The nanobody covers a surface of a bacterial acyl-CoA thioesterase made up of a strand near the N-terminus, a neighboring helix, and the C-terminal helix with its tail.

Target sequence: MQNRKLVIQMELPIQAYDIDAMGIVSNLVYVRWFEDLRMEFLNATYSLTEMMKSNITPILMRTEVDYRKPLTIFDKPIGRCWLVESGNSSWEMAFEIKSGDKLYCKGIQKGCFFDLEKKKVTRIPQQLISAIDRLIEP

Starting nanobody: EVQLVESGGGLVQPGGSLRLSCAASGGTLTDDYVGWFRQAPGKEREFVAAIFTARGVAAYADSVKGRFTISADNSKNTAYLQMNSLKPEDTAVYYCAKMRNGRWTDWGQGTLVTVSS

The predicted pose of the binder on its target:
Amino acid sequence: MQNRKLVIQMELPIQAYDIDAMGIVSNLVYVRWFEDLRMEFLNATYSLTEMMKSNITPILMRTEVDYRKPLTIFDKPIGRCWLVESGNSSWEMAFEIKSGDKLYCKGIQKGCFFDLEKKKVTRIPQQLISAIDRLIEP
Amino acid sequence: EVQLVESGGGLVQPGGSLRLSCAASGGTLTDDYVGWFRQAPGKEREFVAAIFTARGVAAYADSVKGRFTISADNSKNTAYLQMNSLKPEDTAVYYCAKMRNGRWTDWGQGTLVTVSS
Repeated sequence: MQNRKLVIQMELPIQAYDIDAMGIVSNLVYVRWFEDLRMEFLNATYSLTEMMKSNITPILMRTEVDYRKPLTIFDKPIGRCWLVESGNSSWEMAFEIKSGDKLYCKGIQKGCFFDLEKKKVTRIPQQLISAIDRLIEP
Repeated sequence: EVQLVESGGGLVQPGGSLRLSCAASGGTLTDDYVGWFRQAPGKEREFVAAIFTARGVAAYADSVKGRFTISADNSKNTAYLQMNSLKPEDTAVYYCAKMRNGRWTDWGQGTLVTVSS
């Protein structure tokens, strides 16, 4: 849905401990950045802690990463994420990591929503949908 | 209730840049989202960007990602929209807005941005 395409953006500082023996950002760091971006998306809409108070949690089931160009300690990348698709109980989030106009990494994460009390997969929380709509609609 | 005054609009060529400002009085910008919407002639007002400065989180419409940057200076009680790589379709009246109780309730008067050769 075009009217729910909300893009969350943040700077991704590179630390010395992010650098591997080859002098580039470790492949694992990109996955941590995807999680950081996903958490900021939730914080802007329906935070993880608020969701858990309602006995619901997102469950990550798959991460796909496409490593395009290496980053070094001298780079200042920007991360972006947005919700690509949500089914009744599923979610898919897209990620891109850029510096300037160059794409360094992209990825997708997929998962579902889980009811902690009933111990089963559940529908997308209405509070999440409502919060996205409140941000986008004047 | 917060009063919002936009400034910085004007005429610019495609590919150019402008920086919009939104000065607030009668309240603070730090307690909820502050954002920018725009309305082109004959179209509905549409979301552009928002920021919640307490979290430092920025959100953007897909149409402006990578080109526009929202920011805020809490010491000046002012939000900014840096618009780069402007296109003719960015031509619109740009409105600053403040969210209260989950709704965009406080609006500025708007500032006109025209992107034309």

All structures and outcomes are computed rather than measured, with changes in binding reflecting how a structure prediction model judges each interface. Numbering is sequential along each chain, not by an antibody scheme. Each mutant is made from and compared with the reference, the best binder so far, and its substitutions carry forward only if predicted affinity is higher.

Binder Arg55 in CDR2 forms a salt bridge with target Glu40 and touches target Asn43, while Met99 in CDR3 rests against target Leu135. What do Arg55→Asn and Met99→Ile do?

Prediction: Predicted affinity is lower. Asn55 only grazes target Glu40, Ile99 hardly reaches target Leu135, and some hydrophobic contacts elsewhere disappear. A short, neutral amide cannot replace the charge pair, which probably contributes, though either substitution could be responsible.

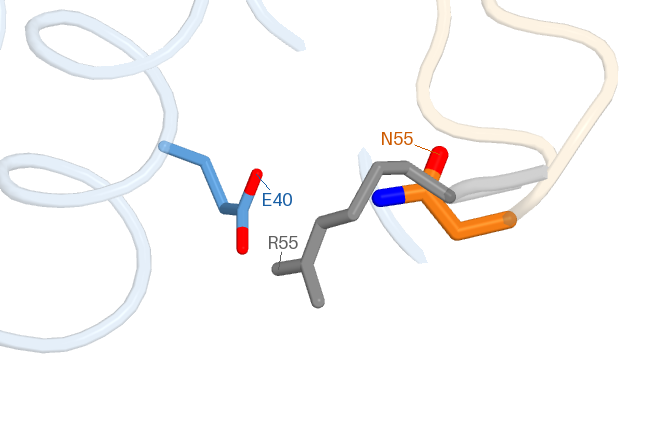
Arg55→Asn near target Glu40, with the old binder laid onto the new pose, the old side chain gray, the new one orange and the target's residues blue. Each close-up shows one of several predicted models, with close polar atoms joined by dashes; the discussion ignores those that don't recur across predictions.

Binder Tyr33 in CDR1 also lies against target Leu135. What if Tyr33→Phe accompanies Arg55→Asn instead?

Prediction: This mutant also has lower predicted affinity. Phe33 touches target Ala44 and Leu135, but Asn55 again scarcely meets target Glu40. Since the ring keeps its packing, the missing salt bridge is the likelier cause.

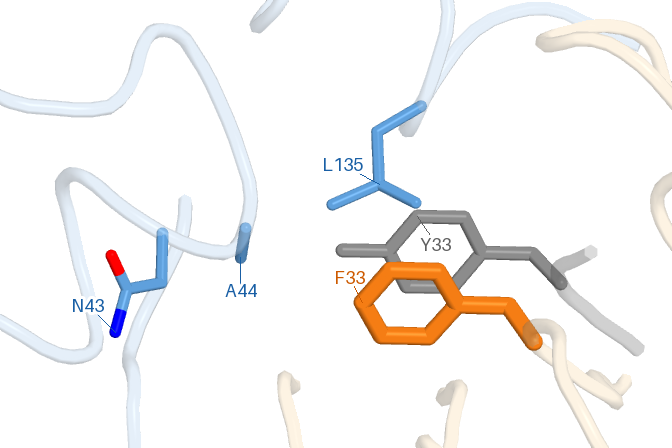
Tyr33→Phe with target Asn43, Ala44 and Leu135.

Binder Leu29 makes no consistent contact with the target, whereas Tyr33 meets target Leu135. How does a mutant with Leu29→Val and Tyr33→Trp fare?

Prediction: Predicted affinity is essentially unchanged. Val29 stays off the interface and Trp33 keeps target Leu135, while a few contacts elsewhere drop away. The larger ring seems to be tolerated without an evident benefit here.

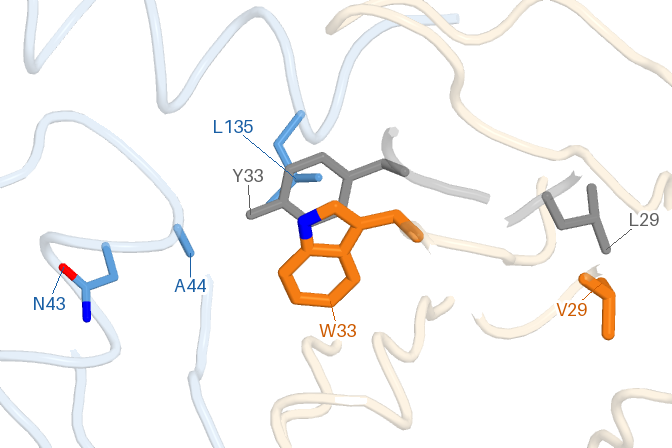
Tyr33→Trp and Leu29→Val with target Asn43, Ala44 and Leu135.

Binder Ala58 shares a backbone hydrogen bond with target Gln9, Ala59 touches target Leu6, Met99 touches target Leu135, and Trp104 hydrogen-bonds to the backbone of target Arg134 and Leu135. What follows from Ala58→Leu, Ala59→Val, Met99→Glu and Trp104→Tyr?

Prediction: Predicted affinity is far lower. The binder cannot be placed reliably, so contacts offer no explanation. Added bulk beside the target strand and removal of the tryptophan are both plausible causes.

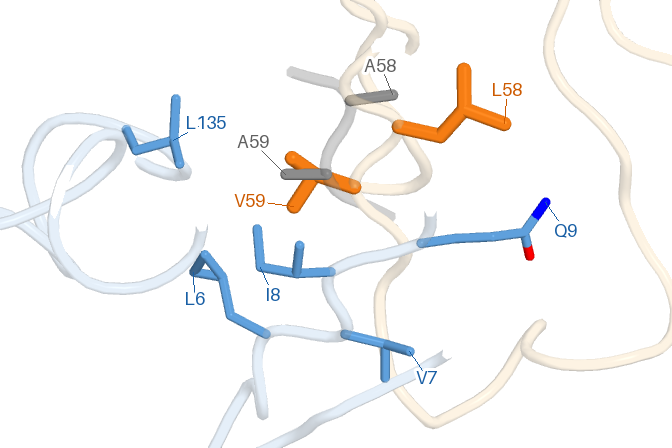
Ala59→Val and Ala58→Leu with target Leu6 through Gln9 and Leu135.

Binder Arg55 pairs with target Glu40, and Trp104 bonds to the backbone of the target's C-terminal helix. What is the effect of Arg55→Thr with Trp104→Asn?

Prediction: The result is much lower predicted affinity, with no dependable model of the complex. Both new side chains are polar but may be too short to reach the old partners, releasing separate anchors at once.

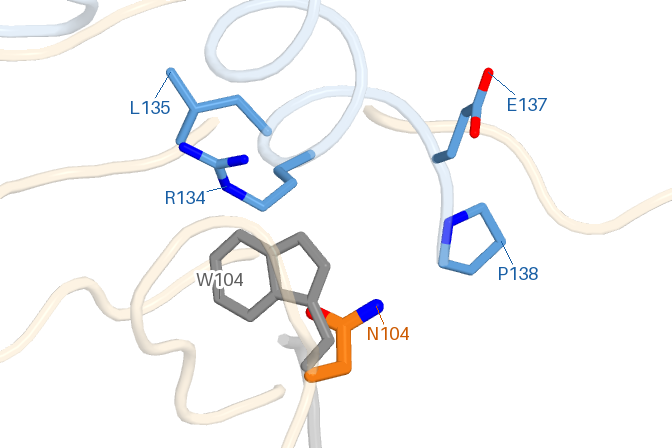
Trp104→Asn, with the mutant laid onto the earlier design's pose, beside target Arg134, Leu135, Glu137 and Pro138.

Binder Ala59 sets its methyl group against target Leu6, and Trp104 bonds to target Arg134 and Leu135. How do Ala59→Tyr and Trp104→Tyr compare with the reference?

Prediction: Predicted affinity falls far below that of the reference. Yet Tyr59 touches target Leu6, Ile8, Ala44 and Leu135, and Tyr104 retains the bond to the target Leu135 backbone, losing the one to Arg134. These contacts do not explain so large a drop, and they show that more contact need not mean a better design.

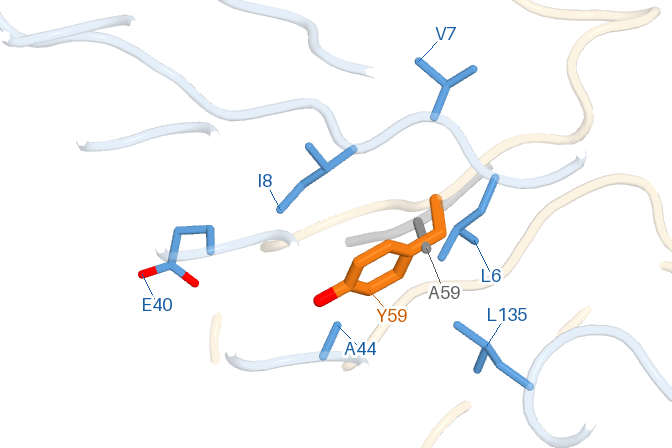
Ala59→Tyr among target Leu6, Ile8, Glu40, Ala44 and Leu135.

Binder Tyr33 and Met99 both lean on target Leu135. What happens with Tyr33→Trp and Met99→Arg?

Prediction: Predicted affinity is higher, and this mutant becomes the reference. Trp33 spans target Ala44 and Leu135. Arg99 keeps target Leu135 and hydrogen-bonds to the backbone of target Arg134, despite their like charges and some lost packing by binder Phe47 and Ala59. Trp33 brings no gain when paired with Val29, so the long, polar-tipped Arg99 may matter more, although it is not tested alone.

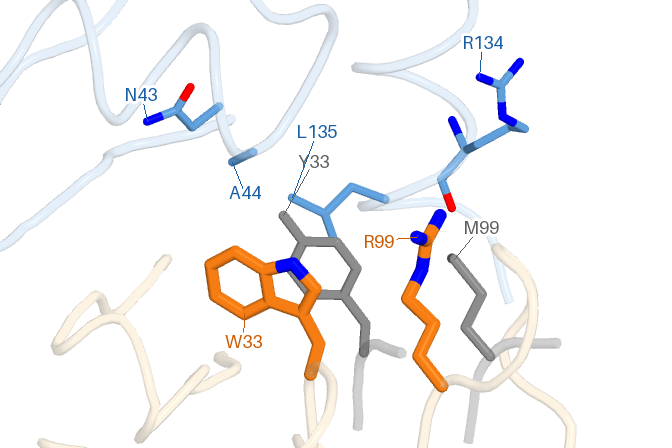
Tyr33→Trp and Met99→Arg with target Asn43, Ala44, Arg134 and Leu135.

Binder Thr53 has no regular partner on the target, while Arg99 now engages target Arg134 and Leu135. What comes of Thr53→Ala and Arg99→Gln?

Prediction: Predicted affinity stays about level, so the reference keeps Thr53 and Arg99. Gln99 only brushes both target residues, suggesting that neither arginine's charge nor its hydrogen bond is essential. Relief of repulsion from target Arg134 might offset the lost contact.

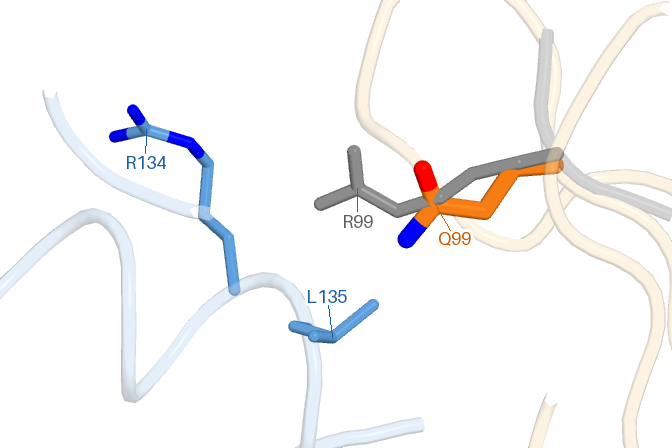
Arg99→Gln beside target Arg134 and Leu135.

Binder Arg55 pairs with target Glu40, Val57 touches target Ile8 and Glu40, Ala58 bonds to target Gln9, and Trp104 now engages target Leu135 and Pro138. Where do Arg55→Tyr, Val57→Leu, Ala58→Leu and Trp104→Phe lead?

Prediction: They give far lower predicted affinity and leave the binder's placement uncertain. Tyrosine cannot supply the salt bridge and phenylalanine has no side-chain hydrogen-bond donor, so lost polar anchors are a reasonable guess.

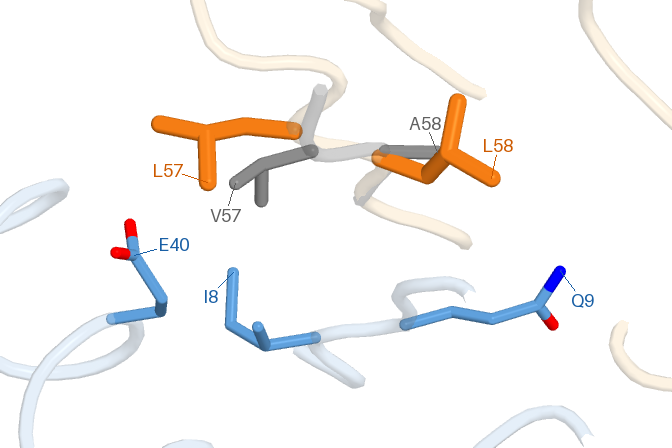
Val57→Leu and Ala58→Leu, with the mutant laid onto the earlier design's pose, near target Ile8, Gln9 and Glu40.

Binder Trp33 covers target Ala44 and Leu135, Arg55 holds target Glu40, Ala58 bonds to target Gln9, and Ala59 skims target Leu6 through Ile8. What about Trp33→Met, Arg55→Asn, Ala58→Trp and Ala59→Phe?

Prediction: Predicted affinity is much lower. Trp58 keeps the backbone bond and spreads over target Gln9, Met10, Glu11 and Ile78, while Phe59 meets target Leu6, Ile8 and Ala44. However, Met33 retains only target Leu135, Asn55 disengages, and binder Arg99 loses its hydrogen bond. The added aromatic packing apparently cannot compensate.

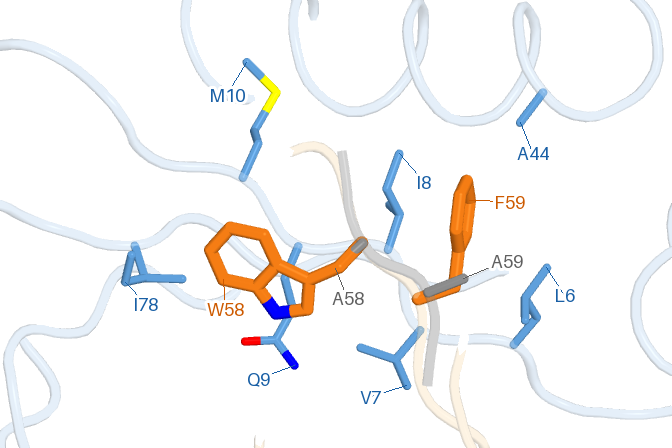
Ala58→Trp and Ala59→Phe with target Leu6 through Met10, Ala44 and Ile78.

With binder Trp33 against target Ala44 and Leu135, and Arg55 against target Glu40 and Asn43, what do Trp33→Phe and Arg55→Leu bring?

Prediction: This pair lowers predicted affinity sharply. Phe33 preserves both packing partners, but Leu55 hardly touches target Glu40 and binder Arg99 loses its hydrogen bond. A hydrocarbon is a poor partner for a carboxylate, making Leu55 the main suspect.

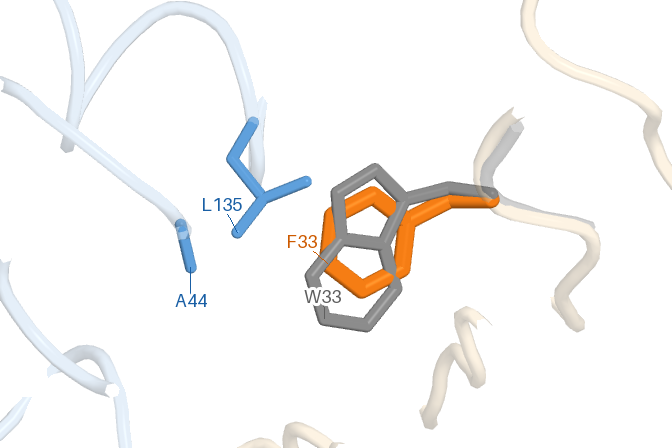
Trp33→Phe with target Ala44 and Leu135.

Binder Val57 sits against target Ile8 and Glu40, and Arg99 reaches target Arg134 and Leu135. How does the interface respond to Val57→Ser and Arg99→Gly?

Prediction: Far lower predicted affinity follows. Ser57 hydrogen-bonds to target Glu40 but gives up target Ile8, and Gly99 makes no lasting contact. Losing nonpolar surface at both positions probably outweighs the new bond and some packing gained elsewhere.

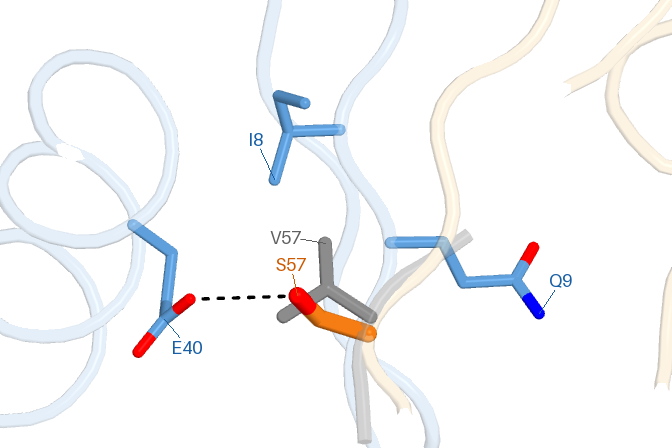
Val57→Ser with target Ile8, Gln9 and Glu40.

Binder Thr30 and Thr105 lack stable target contacts, Ala58 bonds to target Gln9, and Gly102 grazes target Arg134. What results from Thr30→Ala, Ala58→Gly, Gly102→Lys and Thr105→Arg?

Prediction: The mutant has higher predicted affinity, and all four substitutions enter the reference. Gly58 keeps the backbone bond, which needs no side chain. Lys102 just reaches target Glu50, while Ala30 and Arg105 stay off the interface. Attraction to that glutamate may help, but the contacts single out no substitution.

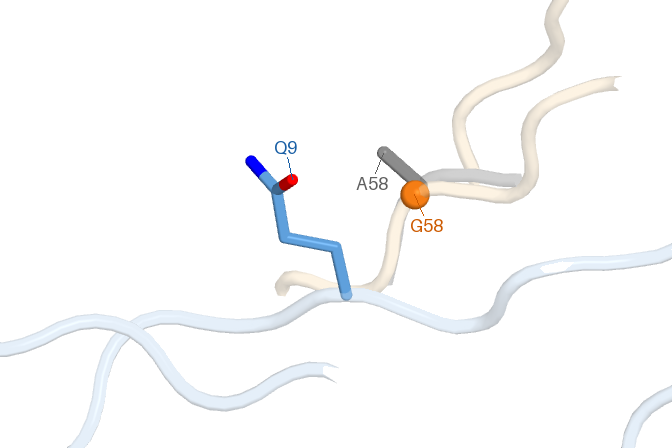
Ala58→Gly beside target Gln9.

Neither Leu29 nor Phe52 of the binder touches the target consistently. What do Leu29→Val and Phe52→Asn do?

Prediction: Predicted affinity is higher, and both join the reference. Neither new residue makes steady contact, so any effect is presumably indirect, perhaps through loop shape. Binder Lys102 forms a salt bridge with target Glu50 in this design, though the link to these substitutions is unclear.

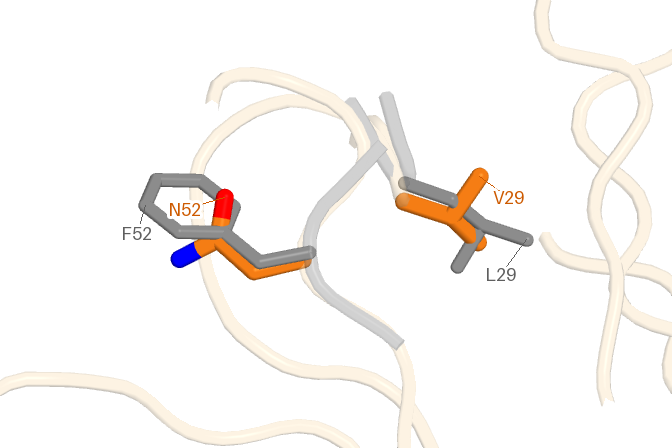
Leu29→Val and Phe52→Asn, with no target residue close enough to be drawn.

Binder Val57 touches target Ile8 and Glu40, and Lys102 pairs with target Glu50. How do Val57→Ile and Lys102→Arg fare?

Prediction: Predicted affinity is lower, and the reference stands. Ile57 keeps target Glu40 but trades target Ile8 for Met10. Arg102 loses the salt bridge and merely brushes target Arg134. Both substitutions conserve chemical character, so side-chain shape likely matters at one or both sites.

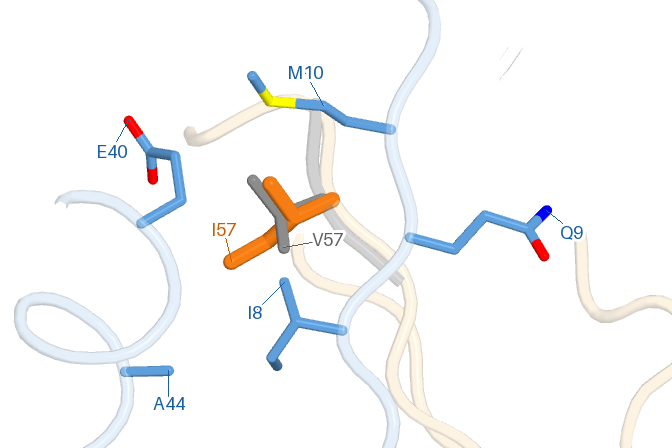
Val57→Ile with target Ile8, Gln9, Met10, Glu40 and Ala44.

The best design overall carries Leu29→Val, Thr30→Ala, Tyr33→Trp, Phe52→Asn, Ala58→Gly, Met99→Arg, Gly102→Lys and Thr105→Arg. Its predicted affinity is far higher than the starting nanobody's, and its interface is modelled with confidence.

Final sequence: EVQLVESGGGLVQPGGSLRLSCAASGGTVADDWVGWFRQAPGKEREFVAAINTARGVGAYADSVKGRFTISADNSKNTAYLQMNSLKPEDTAVYYCAKRRNKRWRDWGQGTLVTVSS

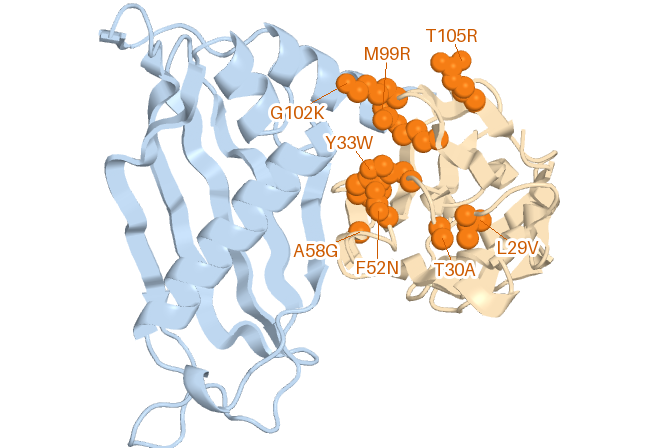
The whole final complex, with the target pale blue, the binder pale orange and side chains that differ from the start as orange spheres.

Against this target, the predictions favor positive partners for the helical glutamates: binder Arg55 for target Glu40 and Lys102 for target Glu50. Along the strand, they favor backbone pairing of binder positions 58 and 60 with target Gln9 and Val7, small residues at 58 and 59, and Val57 against target Ile8. Around target Leu135, they favor an aromatic ring at binder position 33, a long polar residue such as arginine or glutamine at 99, and Trp104 bonding to the target backbone. Binder framework residues Phe37, Arg45, Phe47 and Trp107, never varied here, cover target Ile136 through Pro138.

The predictions disfavor replacing binder Arg55, Val57 or Trp104, or enlarging positions 58 and 59. Every mutant that does so has lower predicted affinity, even when it gains contacts, although each also carries other substitutions.